# Reading a nanobody interface on a family 1 glycoside hydrolase

The starting design is a 112-residue nanobody set against a helix-and-loop patch of a family 1 glycoside hydrolase. Residues are numbered sequentially along each chain, not by an antibody scheme.

Target sequence: MIYQQQARFPDDFLWGASTSAYQVEGAWDEDGKGPSVVDMLSHPPGTADFRIASDHYHRMEEDVALMAQMGLKAYRFSVAWSRVIPDGDGPVNPGGLAFYRRLIDALTSYGITPIVTLYHFDLPWALELKGGWLNRKTAEAFVRYARLLFSEFADKVPLWLTINEQNTMILHPGAI

Starting nanobody: EVQLVESGGGLVQAGGSLRLSCVASGITISNNVLAWYRQPPGNERDWVATIYNTSLDYADSVKGRFTVSRDNAKNTLYLQMNSLEPEDTATYYCWDYNRKIWGQGTLVTVSS

Predicted complex (target, then binder):
Amino acid sequence: MIYQQQARFPDDFLWGASTSAYQVEGAWDEDGKGPSVVDMLSHPPGTADFRIASDHYHRMEEDVALMAQMGLKAYRFSVAWSRVIPDGDGPVNPGGLAFYRRLIDALTSYGITPIVTLYHFDLPWALELKGGWLNRKTAEAFVRYARLLFSEFADKVPLWLTINEQNTMILHPGAI
Amino acid sequence: EVQLVESGGGLVQAGGSLRLSCVASGITISNNVLAWYRQPPGNERDWVATIYNTSLDYADSVKGRFTVSRDNAKNTLYLQMNSLEPEDTATYYCWDYNRKIWGQGTLVTVSS
Repeated sequence: MIYQQQARFPDDFLWGASTSAYQVEGAWDEDGKGPSVVDMLSHPPGTADFRIASDHYHRMEEDVALMAQMGLKAYRFSVAWSRVIPDGDGPVNPGGLAFYRRLIDALTSYGITPIVTLYHFDLPWALELKGGWLNRKTAEAFVRYARLLFSEFADKVPLWLTINEQNTMILHPGAI
Repeated sequence: EVQLVESGGGLVQAGGSLRLSCVASGITISNNVLAWYRQPPGNERDWVATIYNTSLDYADSVKGRFTVSRDNAKNTLYLQMNSLEPEDTATYYCWDYNRKIWGQGTLVTVSS
């Protein structure tokens, strides 16, 4: 993308929006989803807000249709790790994969480019109870999680991002 | 003032046992998620064990040798360490996930 300080944008400019799973999805314990640190360690008002949020999980097709009506050409979202692998490692939750498959299919049906963020500070609770990012096994589990998402969605998702580094979370008091 | 204070560390021969204590003051630790971590000399802090309600989890390196427990009446977290090995040498810290506070640490040295 080339930024220009003129009144108009190039015809190939990509208009997009960005969200994270815990900020919009809700449905914190539905369809086989496991809990995350956000679900379990939020203060009471924040716990209710993030557990339901704007209920994108149940309103996904409507939300995507609205994005298309707004003219969005790209949508960046994160995958809730514990929705697809409830314990953070081990068995895969088919219900979680089905949700993200429906979301990606809906986006592509409108010509909206999906951009997937692998991790946005919602570590699976089961991994947090086992030391979180201070346990090397969490990094190994993240690699398996990333490989699962690539194997499932790489043919439809052209861009992938990671946000978190283990050292940043250890050394930065405000990082989740 | 809110703090966690570890004690019970010291020098012990390989194969020996120690019991660490983490006494909380200024907070109540019942119903909290509590953990033990350790930092070997010159290395990063590693997870050892977690207690949450009736759930107990252990790092593979200590499973079967270490036991975490809690006495709510004494507001104290414990770590019973058996069959100690030289690689268990570290400063041991307690951690309260709910309050996001660390103790000051207690040094355990296991001699061969």

The binder's Val33 (CDR1) and Tyr52 (CDR2) lie against the target's helical Trp125 and Leu129. Also in CDR2, Thr50 packs against Leu129 and hydrogen-bonds to its backbone, while Asp57 rests on the target's Lys130. Tyr97 in CDR3 meets the target's Glu128. From the framework, Tyr37 and Trp47 cover the target's stretch from Lys130 to Asn135, and Asp60 forms a salt bridge with its Lys137.

All structures and binding effects described here are computed, not measured in a laboratory.

## 1. Y97G

What happens when Tyr97 in the binder's CDR3 loses its side chain? Y97G is a better predicted binder and becomes the running best. The tyrosine packed against the target's Glu128 and hydrogen-bonded to its backbone, whereas glycine makes no lasting contact. However, the binder's Lys100 now forms a salt bridge with Glu128. Removing the ring may give this charge pair the room or flexibility it needs.

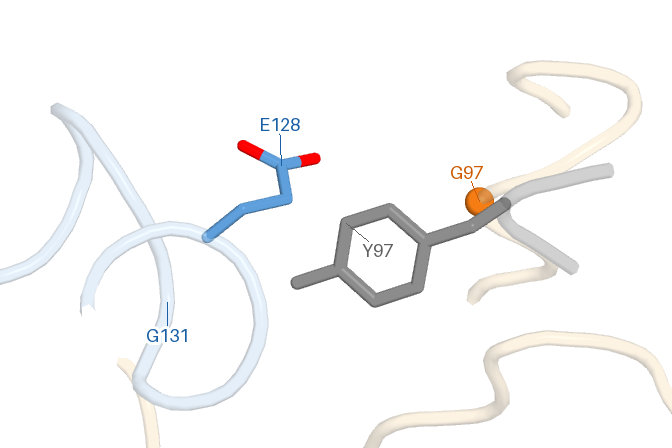
Y97G near the target's Glu128 and Gly131, with the old side chain in gray, the new residue in orange and target residues in blue. In every panel, a dashed line is a polar contact in that particular model; the description keeps to bonds found in a majority of the models.

## 2. T50I

How does isoleucine do in place of Thr50 in CDR2? T50I scores far below the running best and is dropped. The variant has no reliable modelled placement on the target. Both side chains are branched, but isoleucine is larger and lacks a hydroxyl, so it probably forfeits the hydrogen bond to the backbone of the target's Leu129.

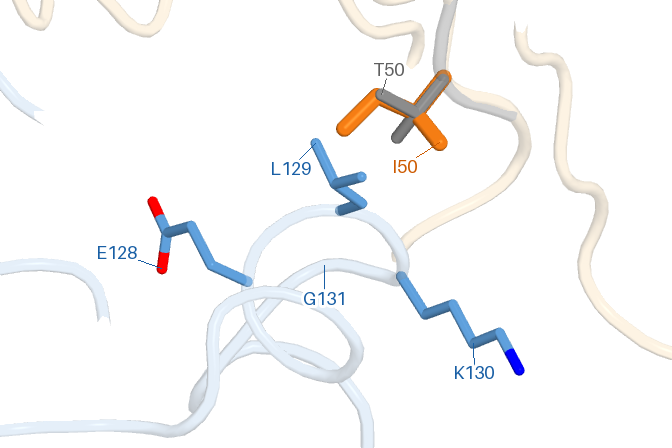
T50I laid onto the earlier design's pose, beside target residues Glu128 to Gly131.

## 3. S55W

What does tryptophan do at Ser55, also in CDR2? Predicted binding is much weaker with S55W, so serine stays. Ser55 had no steady contact to lose, yet the variant finds no convincing pose. The large ring may crowd the target or distort the loop, though the contacts cannot establish either.

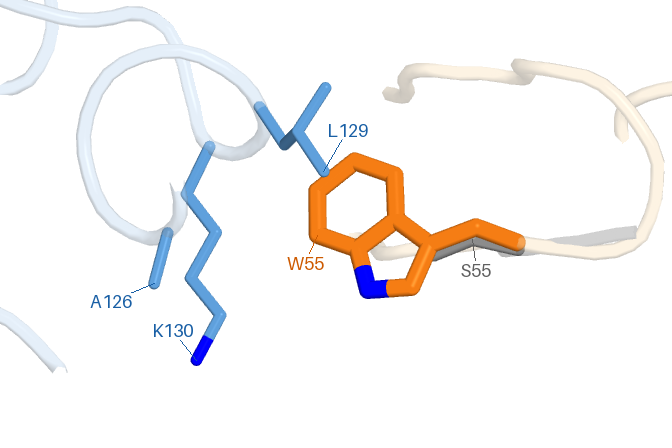
S55W laid onto the earlier design's pose, near the target's Ala126, Leu129 and Lys130.

## 4. D57R

What follows from reversing the charge of Asp57 in CDR2? D57R is strongly disfavored by the calculation and is set aside. Aspartate lay against the target's Lys130, and with arginine the binder's position becomes uncertain. A plausible reason is that a long, positive side chain replaces a short, negative one beside a positive lysine.

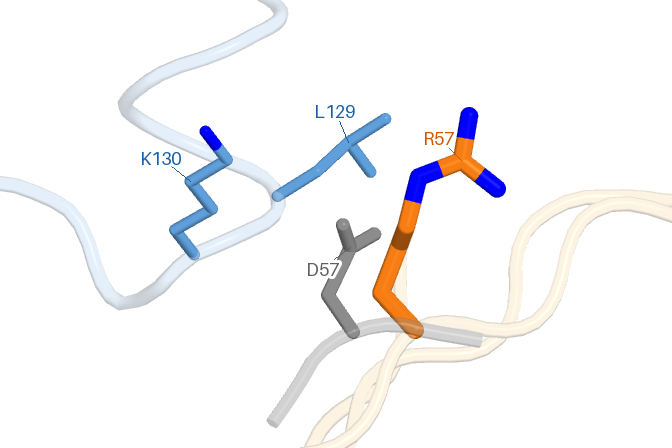
D57R with the target's Leu129 and Lys130.

## 5. Y52R

How does arginine compare with Tyr52 in CDR2? Y52R ranks far worse than the running best and is not kept. The tyrosine ring rested on the target's Trp125 and Leu129, while the variant cannot be placed with confidence. A flexible, charged side chain is probably a poor cover for this largely nonpolar surface.

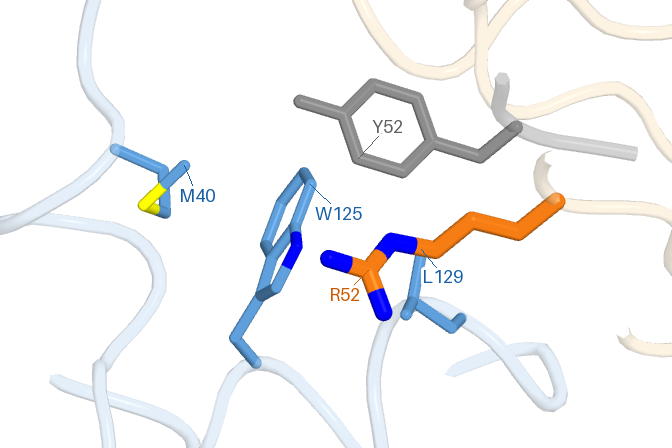
Y52R with the target's Met40, Trp125 and Leu129.

## 6. Y52M

And what about methionine at the same position? Y52M is a much poorer predicted binder, so tyrosine remains. Again no dependable pose emerges to replace the packing on the target's Trp125 and Leu129. Since methionine is nonpolar, arginine's charge is unlikely to be the whole story: the site seems to want tyrosine's flat ring, its hydroxyl, or both.

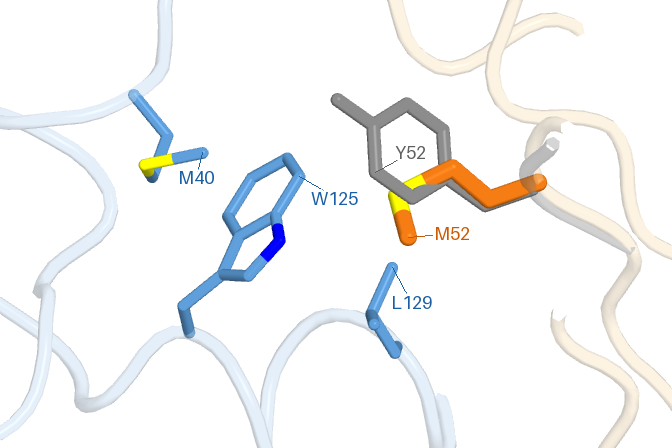
Y52M laid onto the earlier design's pose, near the target's Met40, Trp125 and Leu129.

## 7. T50F

What does phenylalanine bring in place of Thr50 in CDR2? With T50F, predicted binding is far weaker, and the mutation is discarded. The binder has no well-defined placement. Like isoleucine, phenylalanine adds bulk and offers no side-chain hydrogen bond to the backbone of the target's Leu129. The pattern suggests a need for something small and polar, without separating size from chemistry.

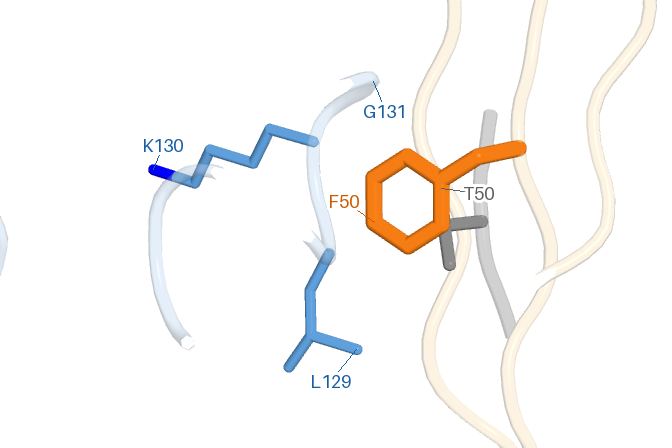
T50F with the target's Leu129, Lys130 and Gly131.

## 8. V33F

How does phenylalanine do in place of Val33 in CDR1? V33F scores above the running best and takes its place, with Y97G retained. Phenylalanine keeps valine's contacts with the target's Trp125 and Leu129 and also reaches Glu128. Elsewhere, the binder's Tyr37 picks up packing on the target's Gly131, and its Trp47 gains a backbone-to-backbone hydrogen bond with Leu134. The broader side chain appears to cover the helix more fully and may help seat the framework.

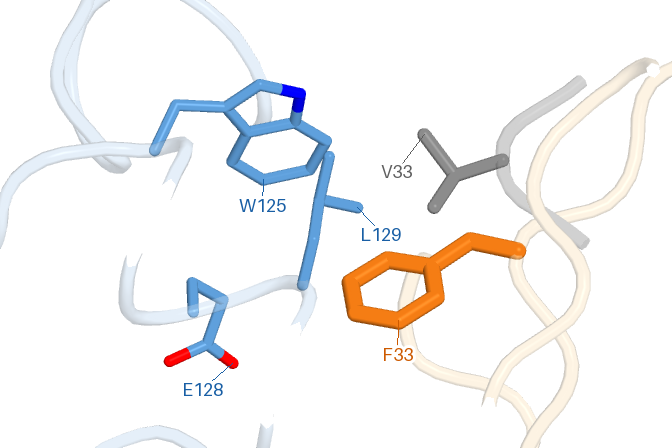
V33F with the target's Trp125, Glu128 and Leu129.

## 9. S30R

What is the effect of arginine at Ser30 in CDR1? S30R ranks about level with the running best and is not adopted. Neither side chain makes steady contact with the target, so the added charge presumably has no partner there.

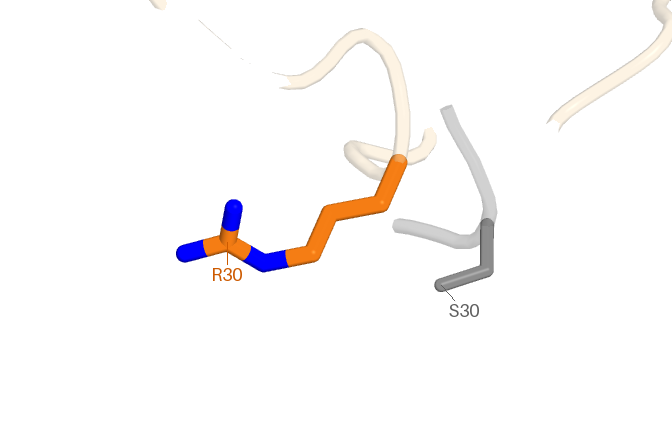
S30R, with the old binder laid onto the new pose and no target residue close enough to draw.

## 10. S55T

What happens when Ser55 in CDR2 becomes threonine? Predicted binding is essentially unchanged by S55T, and serine stays. Neither residue holds on to the target. Set beside the tryptophan result, this suggests that the position accepts an extra methyl group but not a bulky ring.

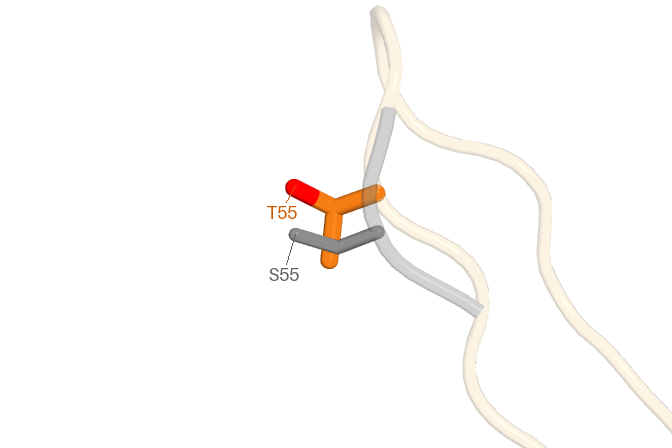
S55T, with no target residue close enough to draw.

## 11. D57V

How does valine compare with Asp57 in CDR2? D57V is a poorer predicted binder and is left behind. Valine still packs against the target's Lys130, and the binder's Tyr37 gains a hydrogen bond to the backbone of Gly131. However, the binder's Trp47 loses its backbone hydrogen bond with the target's Leu134 and its contact with Asn135. Together with D57R, this hints that negative charge helps near Lys130, even though no salt bridge is modelled there.

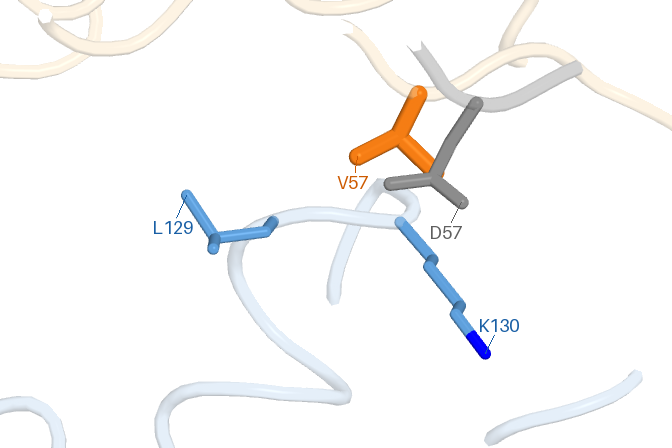
D57V with the target's Leu129 and Lys130.

## 12. F33W

What comes of exchanging Phe33 in CDR1 for tryptophan? F33W scores about the same as the running best, which keeps its phenylalanine. Both rings lie against the target's Trp125, Glu128 and Leu129. There seems to be room for the larger one, but it reaches no new partner.

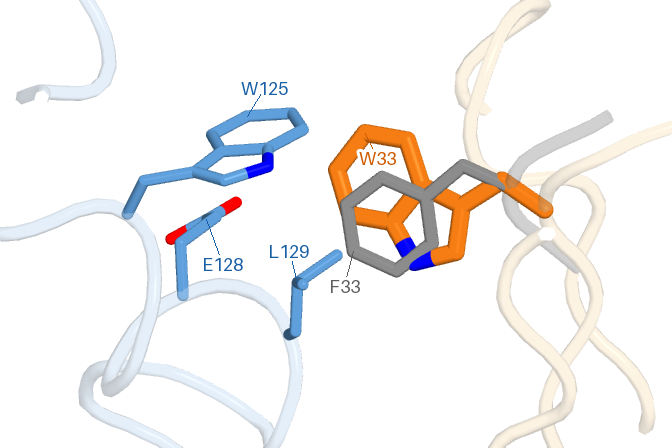
F33W with the target's Trp125, Glu128 and Leu129.

## 13. F33R

And how does arginine fare there? F33R ranks worse than the running best and is not carried forward. Arginine touches the same target residues as phenylalanine and adds a salt bridge with Glu128, but the backbone hydrogen bond between the binder's Trp47 and the target's Leu134 disappears. An aromatic face apparently serves this site better than an added charge pair.

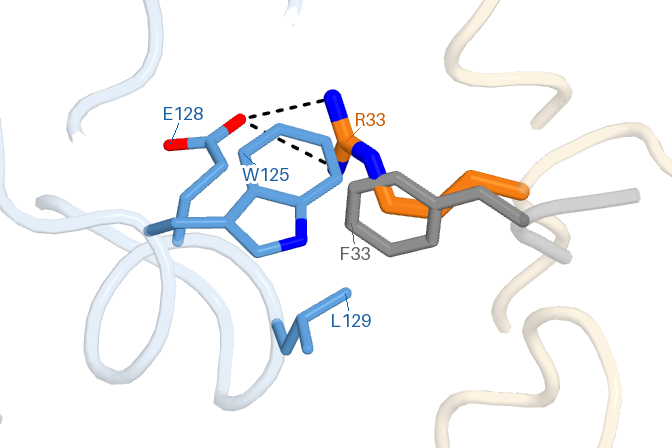
F33R with the target's Trp125, Glu128 and Leu129.

## 14. N98Q

What does lengthening Asn98 in CDR3 to glutamine do? The calculation has no real preference between N98Q and the running best, so asparagine stays. Asparagine grazes the target's Leu41 and Trp125, while glutamine brushes Met40, Leu41 and Ser42. Trading one set of glancing contacts for another seems to matter little.

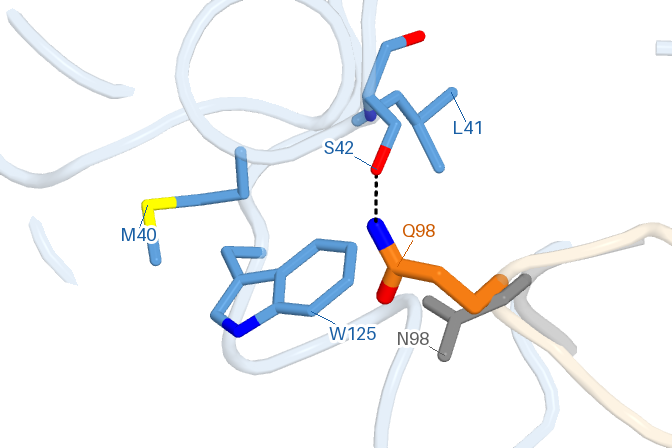
N98Q with the target's Met40, Leu41, Ser42 and Trp125.

## 15. K100R

How does arginine do in place of Lys100 in CDR3? K100R is favored by the calculation and becomes the running best. It preserves the salt bridge with the target's Glu128 and adds packing against Leu41. Arginine's longer reach and flat charged group probably let it do both jobs at once.

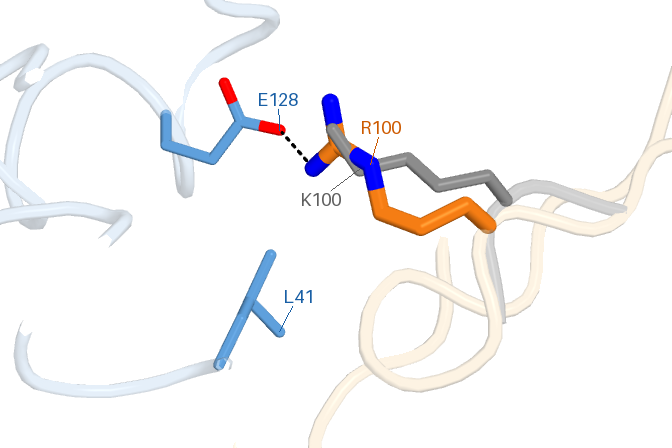
K100R with the target's Leu41 and Glu128.

## What this target wants

The best design overall carries V33F, Y97G and K100R. It is a far better predicted binder than the start, although its modelled interface is only moderately confident.

Final nanobody: EVQLVESGGGLVQAGGSLRLSCVASGITISNNFLAWYRQPPGNERDWVATIYNTSLDYADSVKGRFTVSRDNAKNTLYLQMNSLEPEDTATYYCWDGNRRIWGQGTLVTVSS

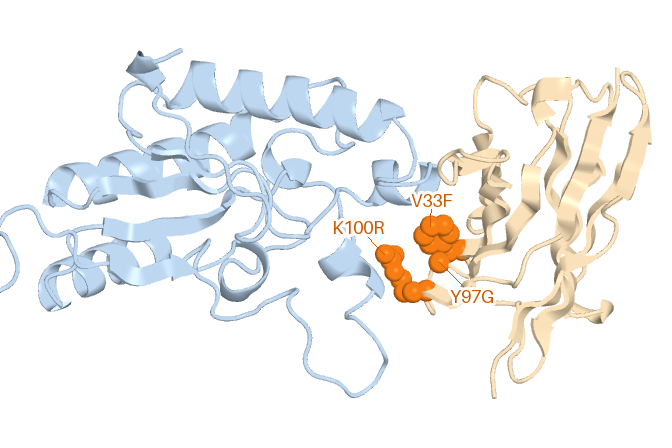
The whole final complex, with the target in pale blue, the binder in pale orange and the side chains that differ from the start as orange spheres.

The predictions favor aromatic cover for the target's Trp125 and Leu129: phenylalanine or tryptophan at binder position 33, and tyrosine at 52, which also hydrogen-bonds to Trp125 in the final model. They favor small, polar Thr50 against the backbone of Leu129 and acidic Asp57 beside Lys130. In CDR3, they prefer glycine to tyrosine at 97, with arginine at 100 pairing with the target's Glu128 and leaning on Leu41.

The binder's framework completes the modelled interface. Tyr37, Trp47 and Trp102 gather around the target's Gly131 and Leu134, and Asp60 pairs with Lys137, though none of these binder residues was varied.

The predictions disfavor larger nonpolar residues at binder position 50, arginine or methionine at 52, tryptophan at 55, arginine or valine at 57, and arginine in place of the ring at 33. Peripheral swaps such as S30R, S55T and N98Q make little computed difference.